A phenylalanine on one of the target's helices lay at the heart of this site, among other aromatic rings and several charged side chains. The target was an ABM domain-containing protein from Bacteroidota, possibly a single domain of it, and the binder was a 65-residue minibinder with two helices. All structures and binding effects described here were computed, and none was measured.

Target sequence: MVIEYIRYQVELSGREAFLAAYTQAAAQLDASPYCLTYQLSECLEEAGQFILRIEWTSAGEHLDGFRKSDLFPAFFAHVKGFFTSIQEMRHYQFIPLHGKKEPAA

Starting binder: GESNKENIEELEVLYEIKAALQRIIRRARRSGADRKVLRALERLSNRVEDEIDQLIDEIFPRVQR

Structure prediction before any mutation:
Amino acid sequence: MVIEYIRYQVELSGREAFLAAYTQAAAQLDASPYCLTYQLSECLEEAGQFILRIEWTSAGEHLDGFRKSDLFPAFFAHVKGFFTSIQEMRHYQFIPLHGKKEPAA
Amino acid sequence: GESNKENIEELEVLYEIKAALQRIIRRARRSGADRKVLRALERLSNRVEDEIDQLIDEIFPRVQR
């Protein structure tokens, strides 16, 4: 398992379009057998900065299994306008240091 | 950068070409087209896919090997 982090700088005028595009592109992530989870977060300190966190089964399955699959053209079509907004895109090895607590109901 | 923007635009065009070829191939199969015609179309589609794969690797760098 590897974790991909993509950092975006999106102009505030494009914020709504960015969120709509990634909401639609999520369908291709859902359809991929190699995407385990995805989460989109916006920076509280600077509006318009986002991090997309994706867990992939492996780097090879992401790079060759998703990016070069029949799913990627539709994913690309939804989000192509924001590829120039990418500030950083990196893959991280999962280090088994993690914990989870249930939020108070 | 600006060269990445040009590559993104080229990728968009290549995807449109790939989609058109796939539609043509599906139509040809349904109509019982000659096997030689189908193979030629598939070879062209494969070349387009190779160009797409190269362009994806240029736009989205691979992790260190």
């Amino acid at each position: 398992m590897v974790i991909e982090y993509i950092r975006y700088q999106v102009e505030l005028s494009g914020r709504e379009a960015f969120l709509a595009a990634y909401t639609q592109a999520a369908a291709q992530l859902d359809a991929s057998p190699y995407c385990l989870t995805y989460q989109l977060s916006e920076c509280l300190e600077e509006a318009g900065q986002f991090i997309l966190r994706i867990e992939w089964t492996s780097a090879g399955e992401h790079l060759d299994g998703f990016r070069k699959s029949d799913l990627f053209p539709a994913f690309f079509a939804h989000v192509k306008g924001f590829f120039t907004s990418i500030q950083e895109m990196r893959h991280y090895q999962f280090i088994p240091l993690h914990g989870k607590k249930e939020p108070a109901a | 950068g600006e060269s990445n923007k040009e590559n993104i635009e080229e990728l968009e065009v290549l995807y449109e070409i790939k989609a058109a070829l796939q539609r043509i191939i599906r139509r040809a199969r349904r109509s019982g087209a000659d096997r030689k015609v189908l193979r030629a179309l598939e070879r062209l589609s494969n070349r387009v896919e190779d160009e797409i794969d190269q362009l994806i690797d240029e736009i989205f760098p691979r992790v260190q090997r």

In the starting model, Ile8, Leu11, Glu12 and Tyr15 of the binder's first helix lay against that phenylalanine, Phe76. The second helix and the loop after it reached the target's Arg67, Lys68, Phe72, Phe83 and Met89. Every substitution was made in the binder, and each mutant was compared with the parent sequence, meaning the best design up to that point.

Tyr15Ile/Pro61Thr replaced a first-helix tyrosine that packed against the target's Pro73 and Phe76, and a loop proline that grazed its Arg67. The pair likely disfavored complex formation. The mutant could not be placed reliably on the target. Losing either the flat ring or the proline's stiffness may have been responsible.

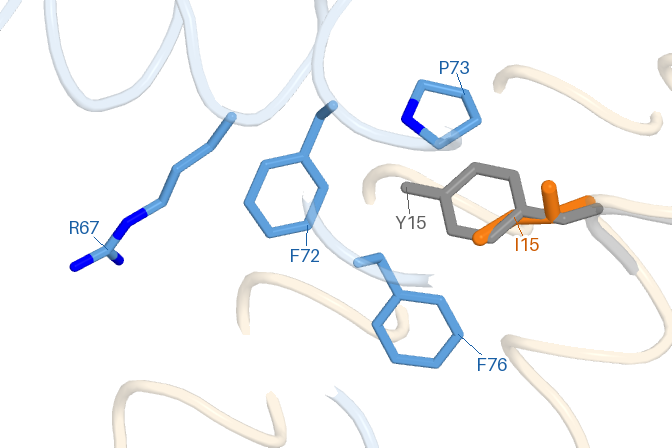
Tyr15Ile, laid onto the parent's pose near target Arg67, Phe72, Pro73 and Phe76, with the old side chain gray, the new one orange and target residues blue. Here and below, any dashes link polar atoms that lie close in one sampled model; a bond that most other predictions lack is treated as absent in the text.

Tyr15His/Ile59Leu changed the same tyrosine, along with a second-helix isoleucine that had no lasting target contact. The computed verdict was improved binding, and this mutant became the parent sequence. The pose shifted: His15 lay against the target's Phe72 and Pro73, Leu59 reached its Phe83, and the binder's Phe60 picked up Phe76. Better coverage of the aromatic patch was a plausible cause, though neither substitution was tested alone.

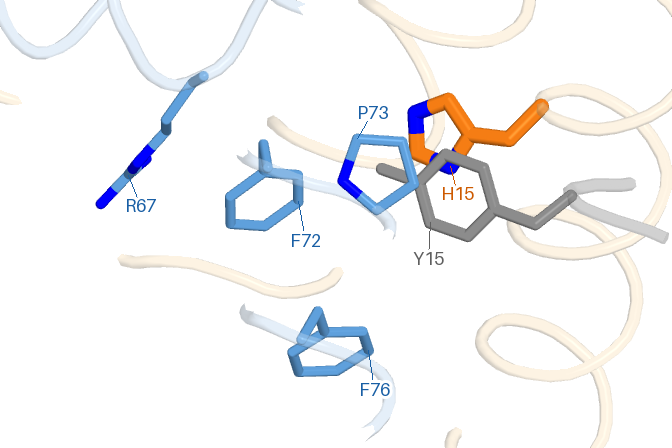
Tyr15His beside target Arg67, Phe72, Pro73 and Phe76.

His15Leu/Leu59Tyr altered both new residues, the histidine on the target's Phe72 and Pro73 and the leucine on its Phe83. As a consequence, predicted binding worsened sharply. No trustworthy pose emerged. Both aliphatic replacements at position 15 had fared poorly, hinting at a preference for a ring, but each came with a second substitution.

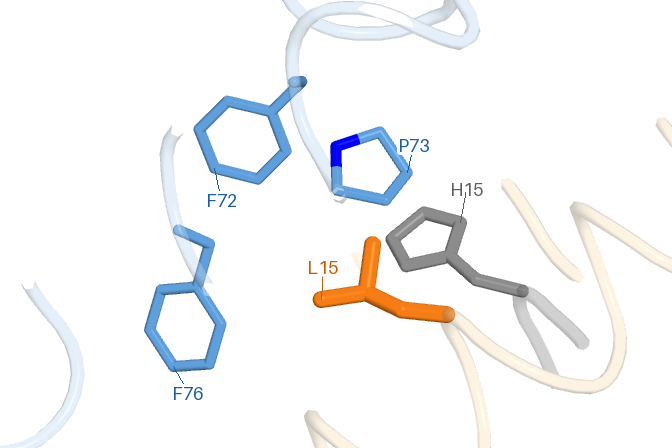
His15Leu with target Phe72, Pro73 and Phe76.

Glu12Gln/Leu59Tyr took the charge off a first-helix glutamate that formed a salt bridge with the target's Lys80, and again replaced the leucine on its Phe83. Benchmarked against the parent sequence, the mutant ranked far lower for predicted binding. Its placement was uncertain. Glutamine cannot form a salt bridge, but the bulky Tyr59, shared with the previous mutant, was an equally good suspect.

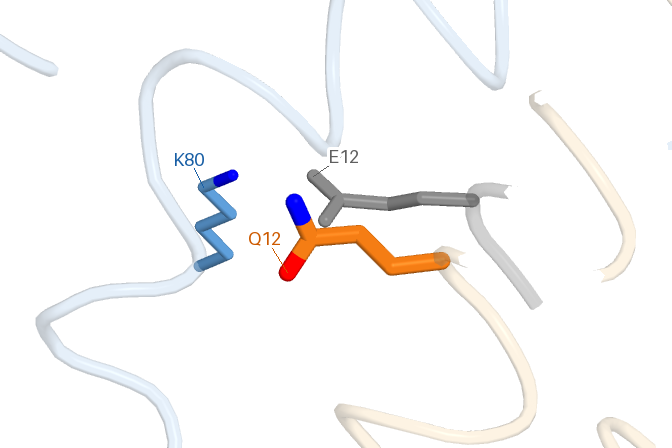
Glu12Gln and target Lys80.

Asp53Glu/Phe60Ser lengthened a second-helix aspartate paired with the target's Lys68, and removed a loop phenylalanine that lay among its Arg67, Phe72, Phe76, Phe83 and Met89. In terms of modelled binding, this was a large step backward. The complex had no well-defined arrangement. Serine could hardly fill the ring's hydrophobic space, although the longer acid may also have contributed.

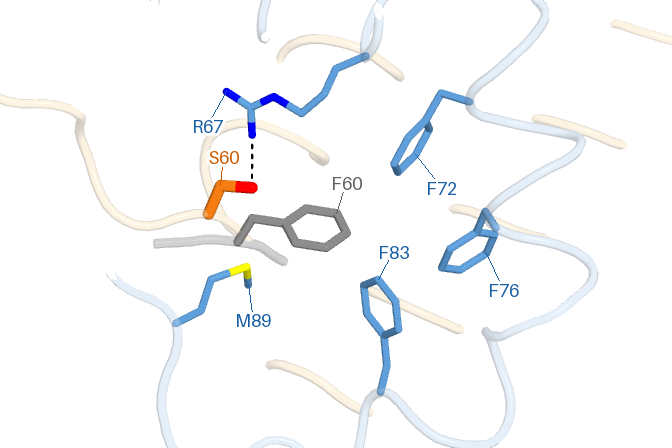
Phe60Ser among target Arg67, Phe72, Phe76, Phe83 and Met89.

Glu12Ala/Gln22Ile cut back the glutamate bridged to the target's Lys80 and replaced a first-helix glutamine that brushed its Asp70. Predicted binding deteriorated greatly. Again no dependable pose was found. The salt bridge was necessarily gone, this time without Tyr59, which strengthened the case for Glu12 without excluding a cost from Ile22.

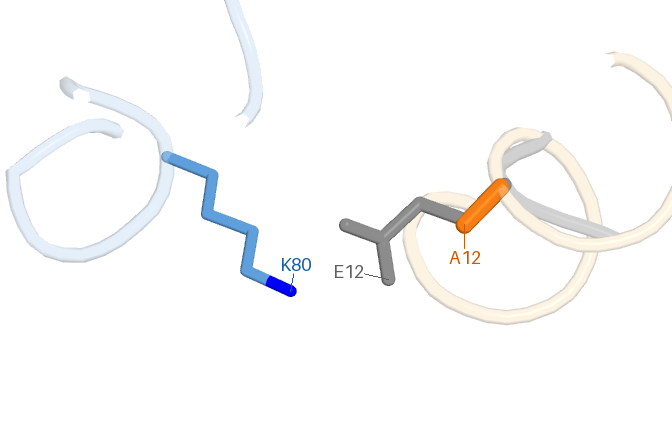
Glu12Ala, laid onto the parent's pose, beside target Lys80.

Ile56Thr altered a single second-helix residue, which rested on the target's Phe72. It likely disfavored complex formation. The model did not settle on a binding mode. Threonine is branched like isoleucine but smaller and more polar, so the position probably needed hydrophobic surface to set against the ring.

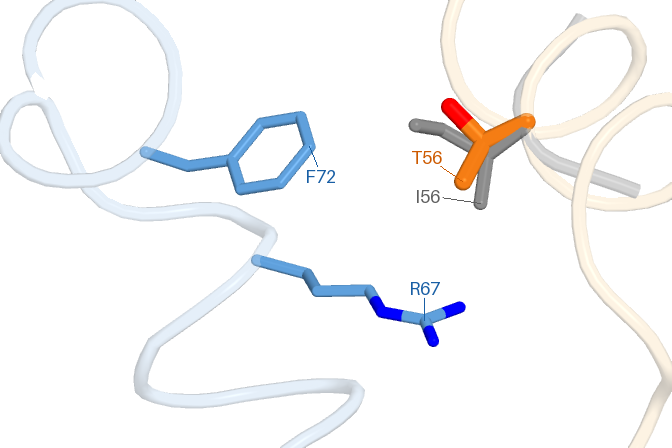
Ile56Thr near target Arg67 and Phe72.

Asn4Glu/Val63Ser changed a first-helix asparagine lying on the target's Phe83 and a loop valine lying on its Leu63 and His91. The computed verdict was reduced binding. Glu4 still touched Phe83, but Ser63 held no steady contact, and the binder's Pro61 left the target's Met89. A loosened loop was one possible reason, and a charge beside an aromatic ring another.

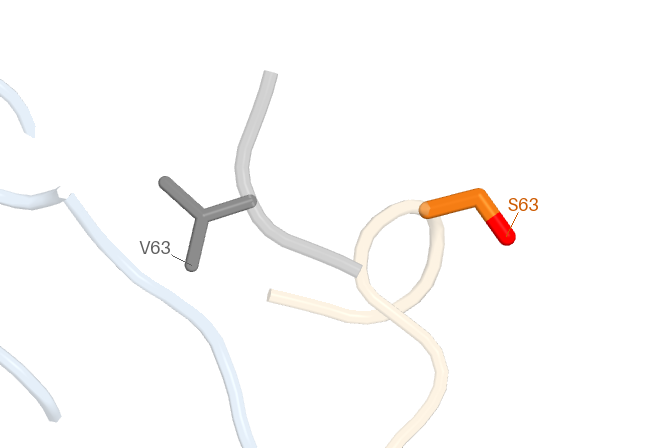
Val63Ser, with the old binder laid onto the new pose and no target residue close enough to draw.

Ile8Thr/Gln22Arg replaced a first-helix isoleucine packed against the target's Phe76, Lys80 and Phe83, and the glutamine at the edge of its Asp70. Binding was predicted to worsen. The mutant's position on the target remained unresolved. A hydroxyl may have suited the two rings poorly, though the effect of Arg22 could not be separated out.

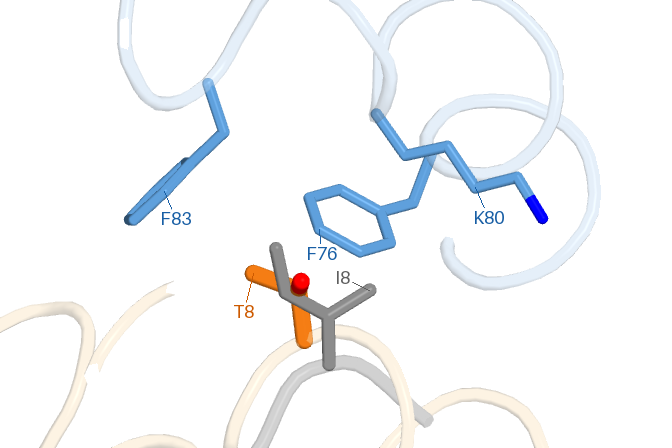
Ile8Thr with target Phe76, Lys80 and Phe83.

Gln64Tyr changed a residue near the end of the binder's loop that made no persistent target contact. Against the parent sequence, the mutant ranked lower for predicted binding. The tyrosine found no steady partner either, while the binder's Ile56 gained contact with the target's Arg67. These contacts did not explain the result.

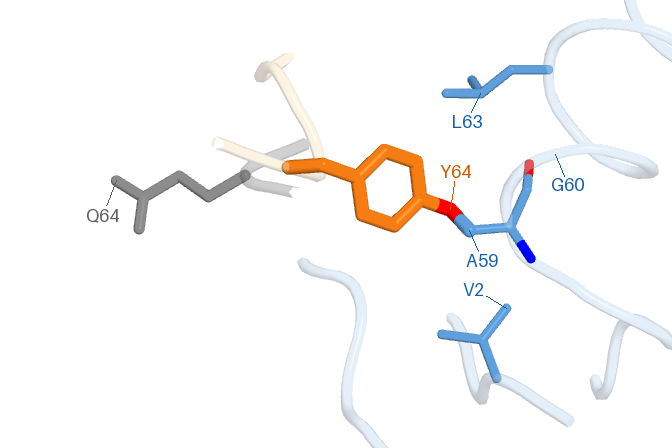
Gln64Tyr with target Val2, Ala59, Gly60 and Leu63.

Lys18Glu/Val63Ile reversed the charge of a first-helix lysine that hydrogen-bonded to the backbone of the target's Lys68, and enlarged the valine on its Leu63 and His91. For modelled binding, this was a step backward from the parent sequence. Ile63 kept both contacts and added the target's Ala59, whereas Glu18 lost hold of the target. Glutamate cannot donate the lost hydrogen bond, which may have outweighed the extra packing.

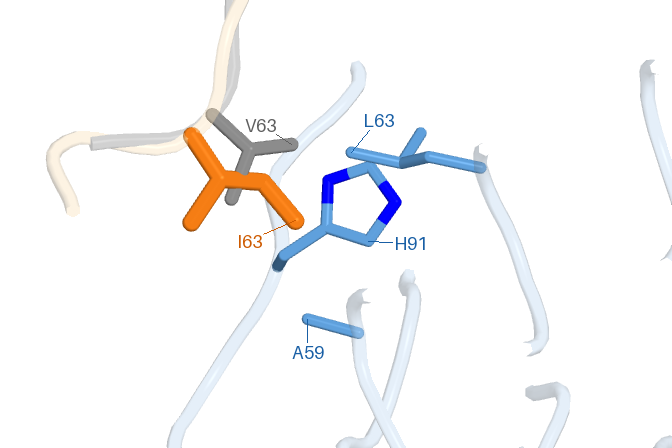
Val63Ile with target Ala59, Leu63 and His91.

Glu12Leu/Asp53Glu altered the two acids that paired with the target's Lys80 and Lys68, respectively. Computed binding deteriorated severely. No credible pose was obtained. Glutamine, alanine and leucine at position 12 had all accompanied large losses, suggesting that the charge mattered. However, Asp53Glu had also appeared in another severe loss.

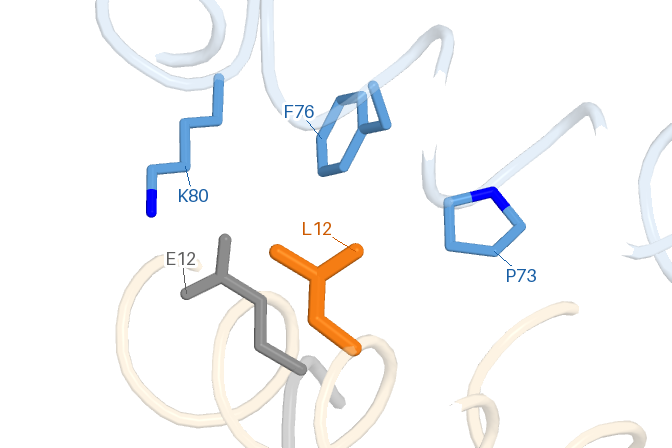
Glu12Leu near target Pro73, Phe76 and Lys80.

Ile56Trp/Gln64Tyr enlarged the isoleucine on the target's Phe72 and again replaced the loop glutamine that had no stable partner. The pair likely favored complex formation, and the mutant became the parent sequence. In a shifted pose, Trp56 spanned the target's Arg67, Phe72, Phe83 and Met89, while Tyr64 only skimmed its Arg90. The binder's His15 left Pro73 and gained a hydrogen bond to the backbone of Arg67. Since Gln64Tyr alone had been unfavorable, the gain probably came from the broad indole ring filling the hydrophobic patch.

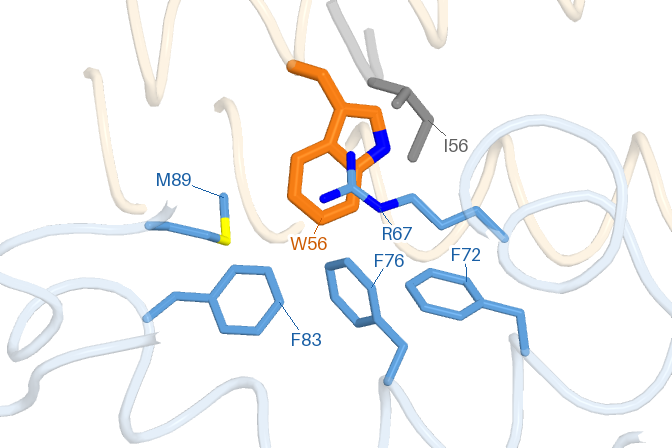
Ile56Trp among target Arg67, Phe72, Phe76, Phe83 and Met89.

Glu16Asp shortened a first-helix side chain that packed against the target's Pro73. The predicted verdict was reduced binding. Asp16 scarcely reached the proline, and the binder's Ala19 and Arg23 lost their contacts with the target's Pro73 and Asp70, respectively. With the charge unchanged, shorter reach or aspartate's weaker helix preference was the probable cause.

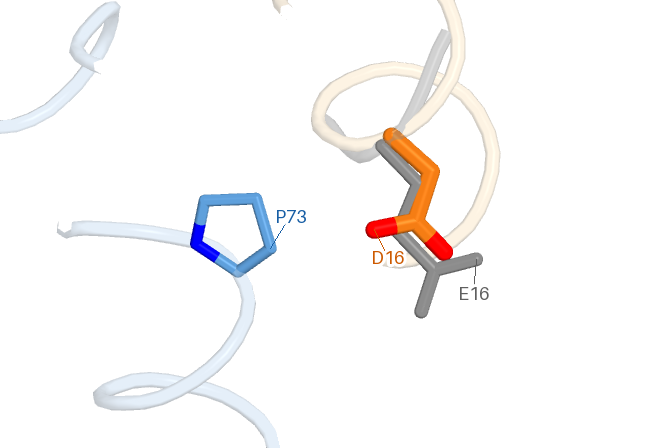
Glu16Asp and target Pro73.

Glu9Asp shortened another first-helix glutamate, one with no consistent target contact. Predicted binding held, and the parent sequence was kept. Asp9 made only glancing contact with the target's Lys80. Length apparently mattered little at this peripheral position.

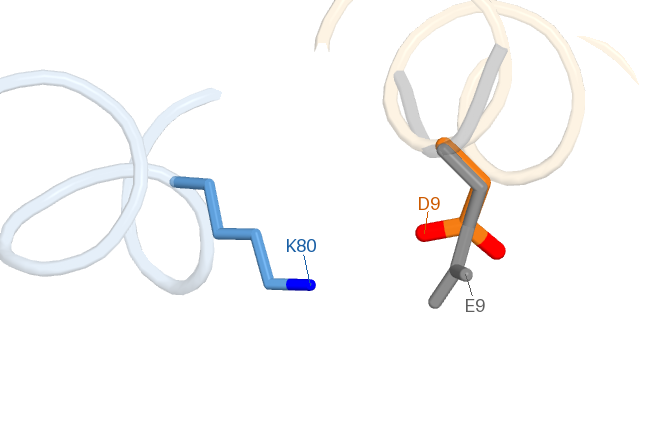
Glu9Asp and target Lys80.

Lys18Asn replaced the lysine that, in the current pose, lay against the target's Lys68. Benchmarked against the parent sequence, the mutant ranked higher for computed binding and took its place. Asn18 touched Lys68 only lightly, and an unfavorable approach between the binder's Glu49 and the target's Asp64 disappeared. Relief of like-charge repulsion may have helped. Glutamate had also removed the positive charge, without a gain, but it came with another substitution and, unlike asparagine, could not donate a hydrogen bond.

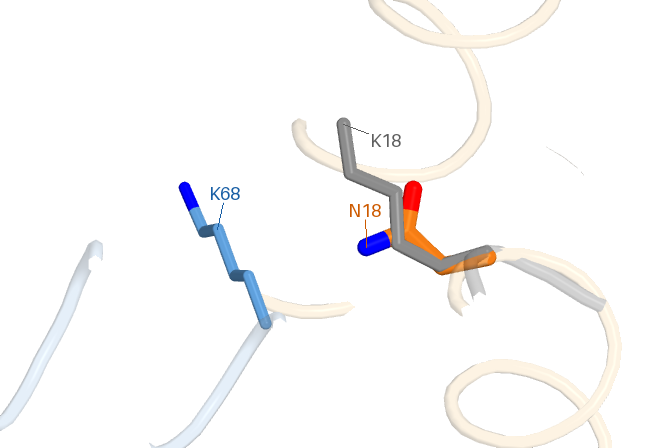
Lys18Asn and target Lys68.

Lys5Glu/Glu49Ser changed a first-helix lysine that no longer had a steady target contact, and a second-helix glutamate salt-bridged to the target's Lys68. In terms of predicted binding, this was an improvement, and it was carried forward. Glu5 stayed clear of the target. Ser49 hydrogen-bonded to Lys68, the binder's Ile52 packed against that lysine, and Asn18 bonded to its backbone, although the binder's Asp53 drew near the like-charged target Asp64. The small serine may have allowed a closer fit, but the charge reversal at position 5 could also have contributed.

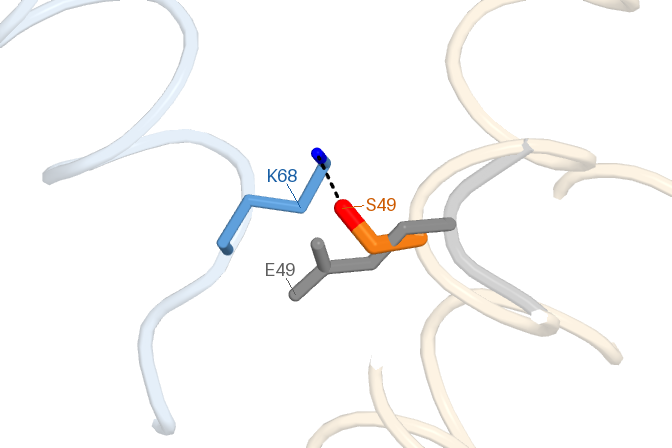
Glu49Ser and target Lys68.

Ile8Leu/Trp56Glu replaced the isoleucine on the target's Phe76 and Phe83, and the tryptophan spanning its Arg67, Phe72, Phe83 and Met89. Modelled binding deteriorated markedly. Leu8 kept only Phe83. Glu56 formed a salt bridge with Arg67 and touched Phe83 but lost Phe72 and Met89, and the binder's His15 and Asn18 lost their hydrogen bonds to the target backbone. A new ion pair seemed poor compensation for hydrophobic packing, in keeping with Ile56Thr, though Leu8 may have shared the blame.

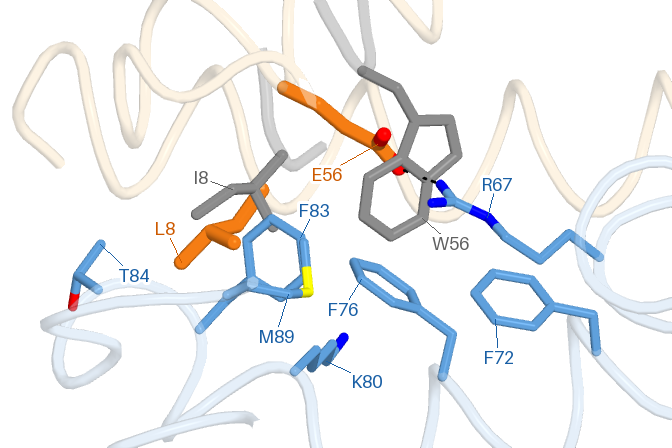
Trp56Glu and Ile8Leu with target Arg67, Phe72, Phe76, Lys80, Phe83, Thr84 and Met89.

Asn4Arg/Ala19Gly changed the first-helix asparagine, by then without a regular target contact, and an alanine resting on the target's Pro73. The pair likely left complex formation about unaffected, and the parent sequence stayed. Arg4 brushed the target's Phe83 and Thr84, Gly19 lay loosely by its Ser69, Asp70 and Pro73, and the binder's His15 stopped packing on Arg67. Both positions may have been tolerant, or small effects may have cancelled.

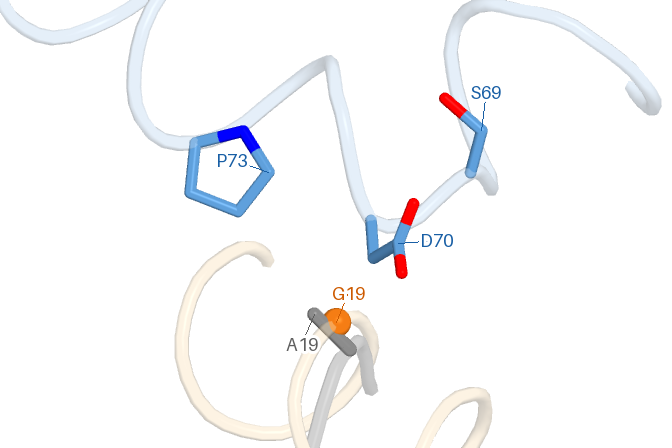
Ala19Gly near target Ser69, Asp70 and Pro73.

The best design overall carried Lys5Glu/Tyr15His/Lys18Asn/Glu49Ser/Ile56Trp/Ile59Leu/Gln64Tyr. It ranked far above the starting binder for predicted binding, and its interface was modelled with confidence.

Final binder: GESNEENIEELEVLHEINAALQRIIRRARRSGADRKVLRALERLSNRVSDEIDQLWDELFPRVYR

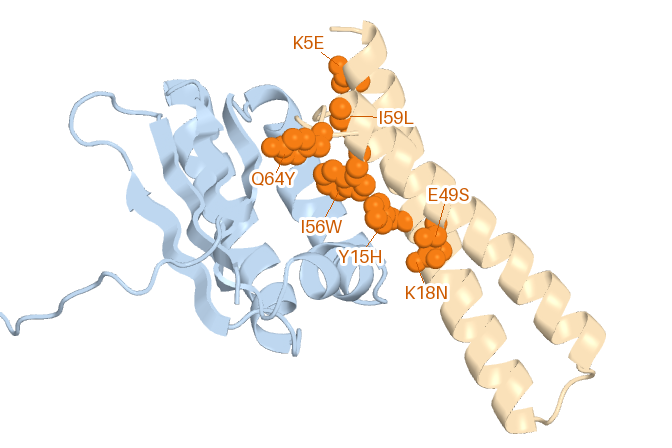
The final complex, with the target pale blue, the binder pale orange and side chains that differ from the start as orange spheres.

The predictions favored a binder that covered the target's Phe72, Phe76, Phe83 and Met89 with hydrophobic side chains. The clearest preference was for a large aromatic residue at binder position 56. Around it, Ile8 and Leu11 covered the target's Phe76, Phe60 lay on its Ile86 and Met89, and His15 combined ring packing with a hydrogen bond to the backbone of its Arg67.

At the rim, the predictions favored an acid at binder position 12 for the target's Lys80, and glutamate over aspartate at 16 for its Pro73. The target's Lys68 was best served by neutral polar residues at 18 and 49, alongside Ile52 and a salt bridge from Asp53. The binder's Arg26 also paired with the target's Asp70, though it was never varied.

The substitutions to avoid, by these predictions, were small polar or acidic residues at 56, shortening at 16 and a return to lysine at 18. On weaker evidence from paired substitutions, the predictions also disfavored uncharged residues at 12, aliphatic ones at 15, small polar ones at 8, 60 or 63, glutamate at 18 or 53, and tyrosine at 59.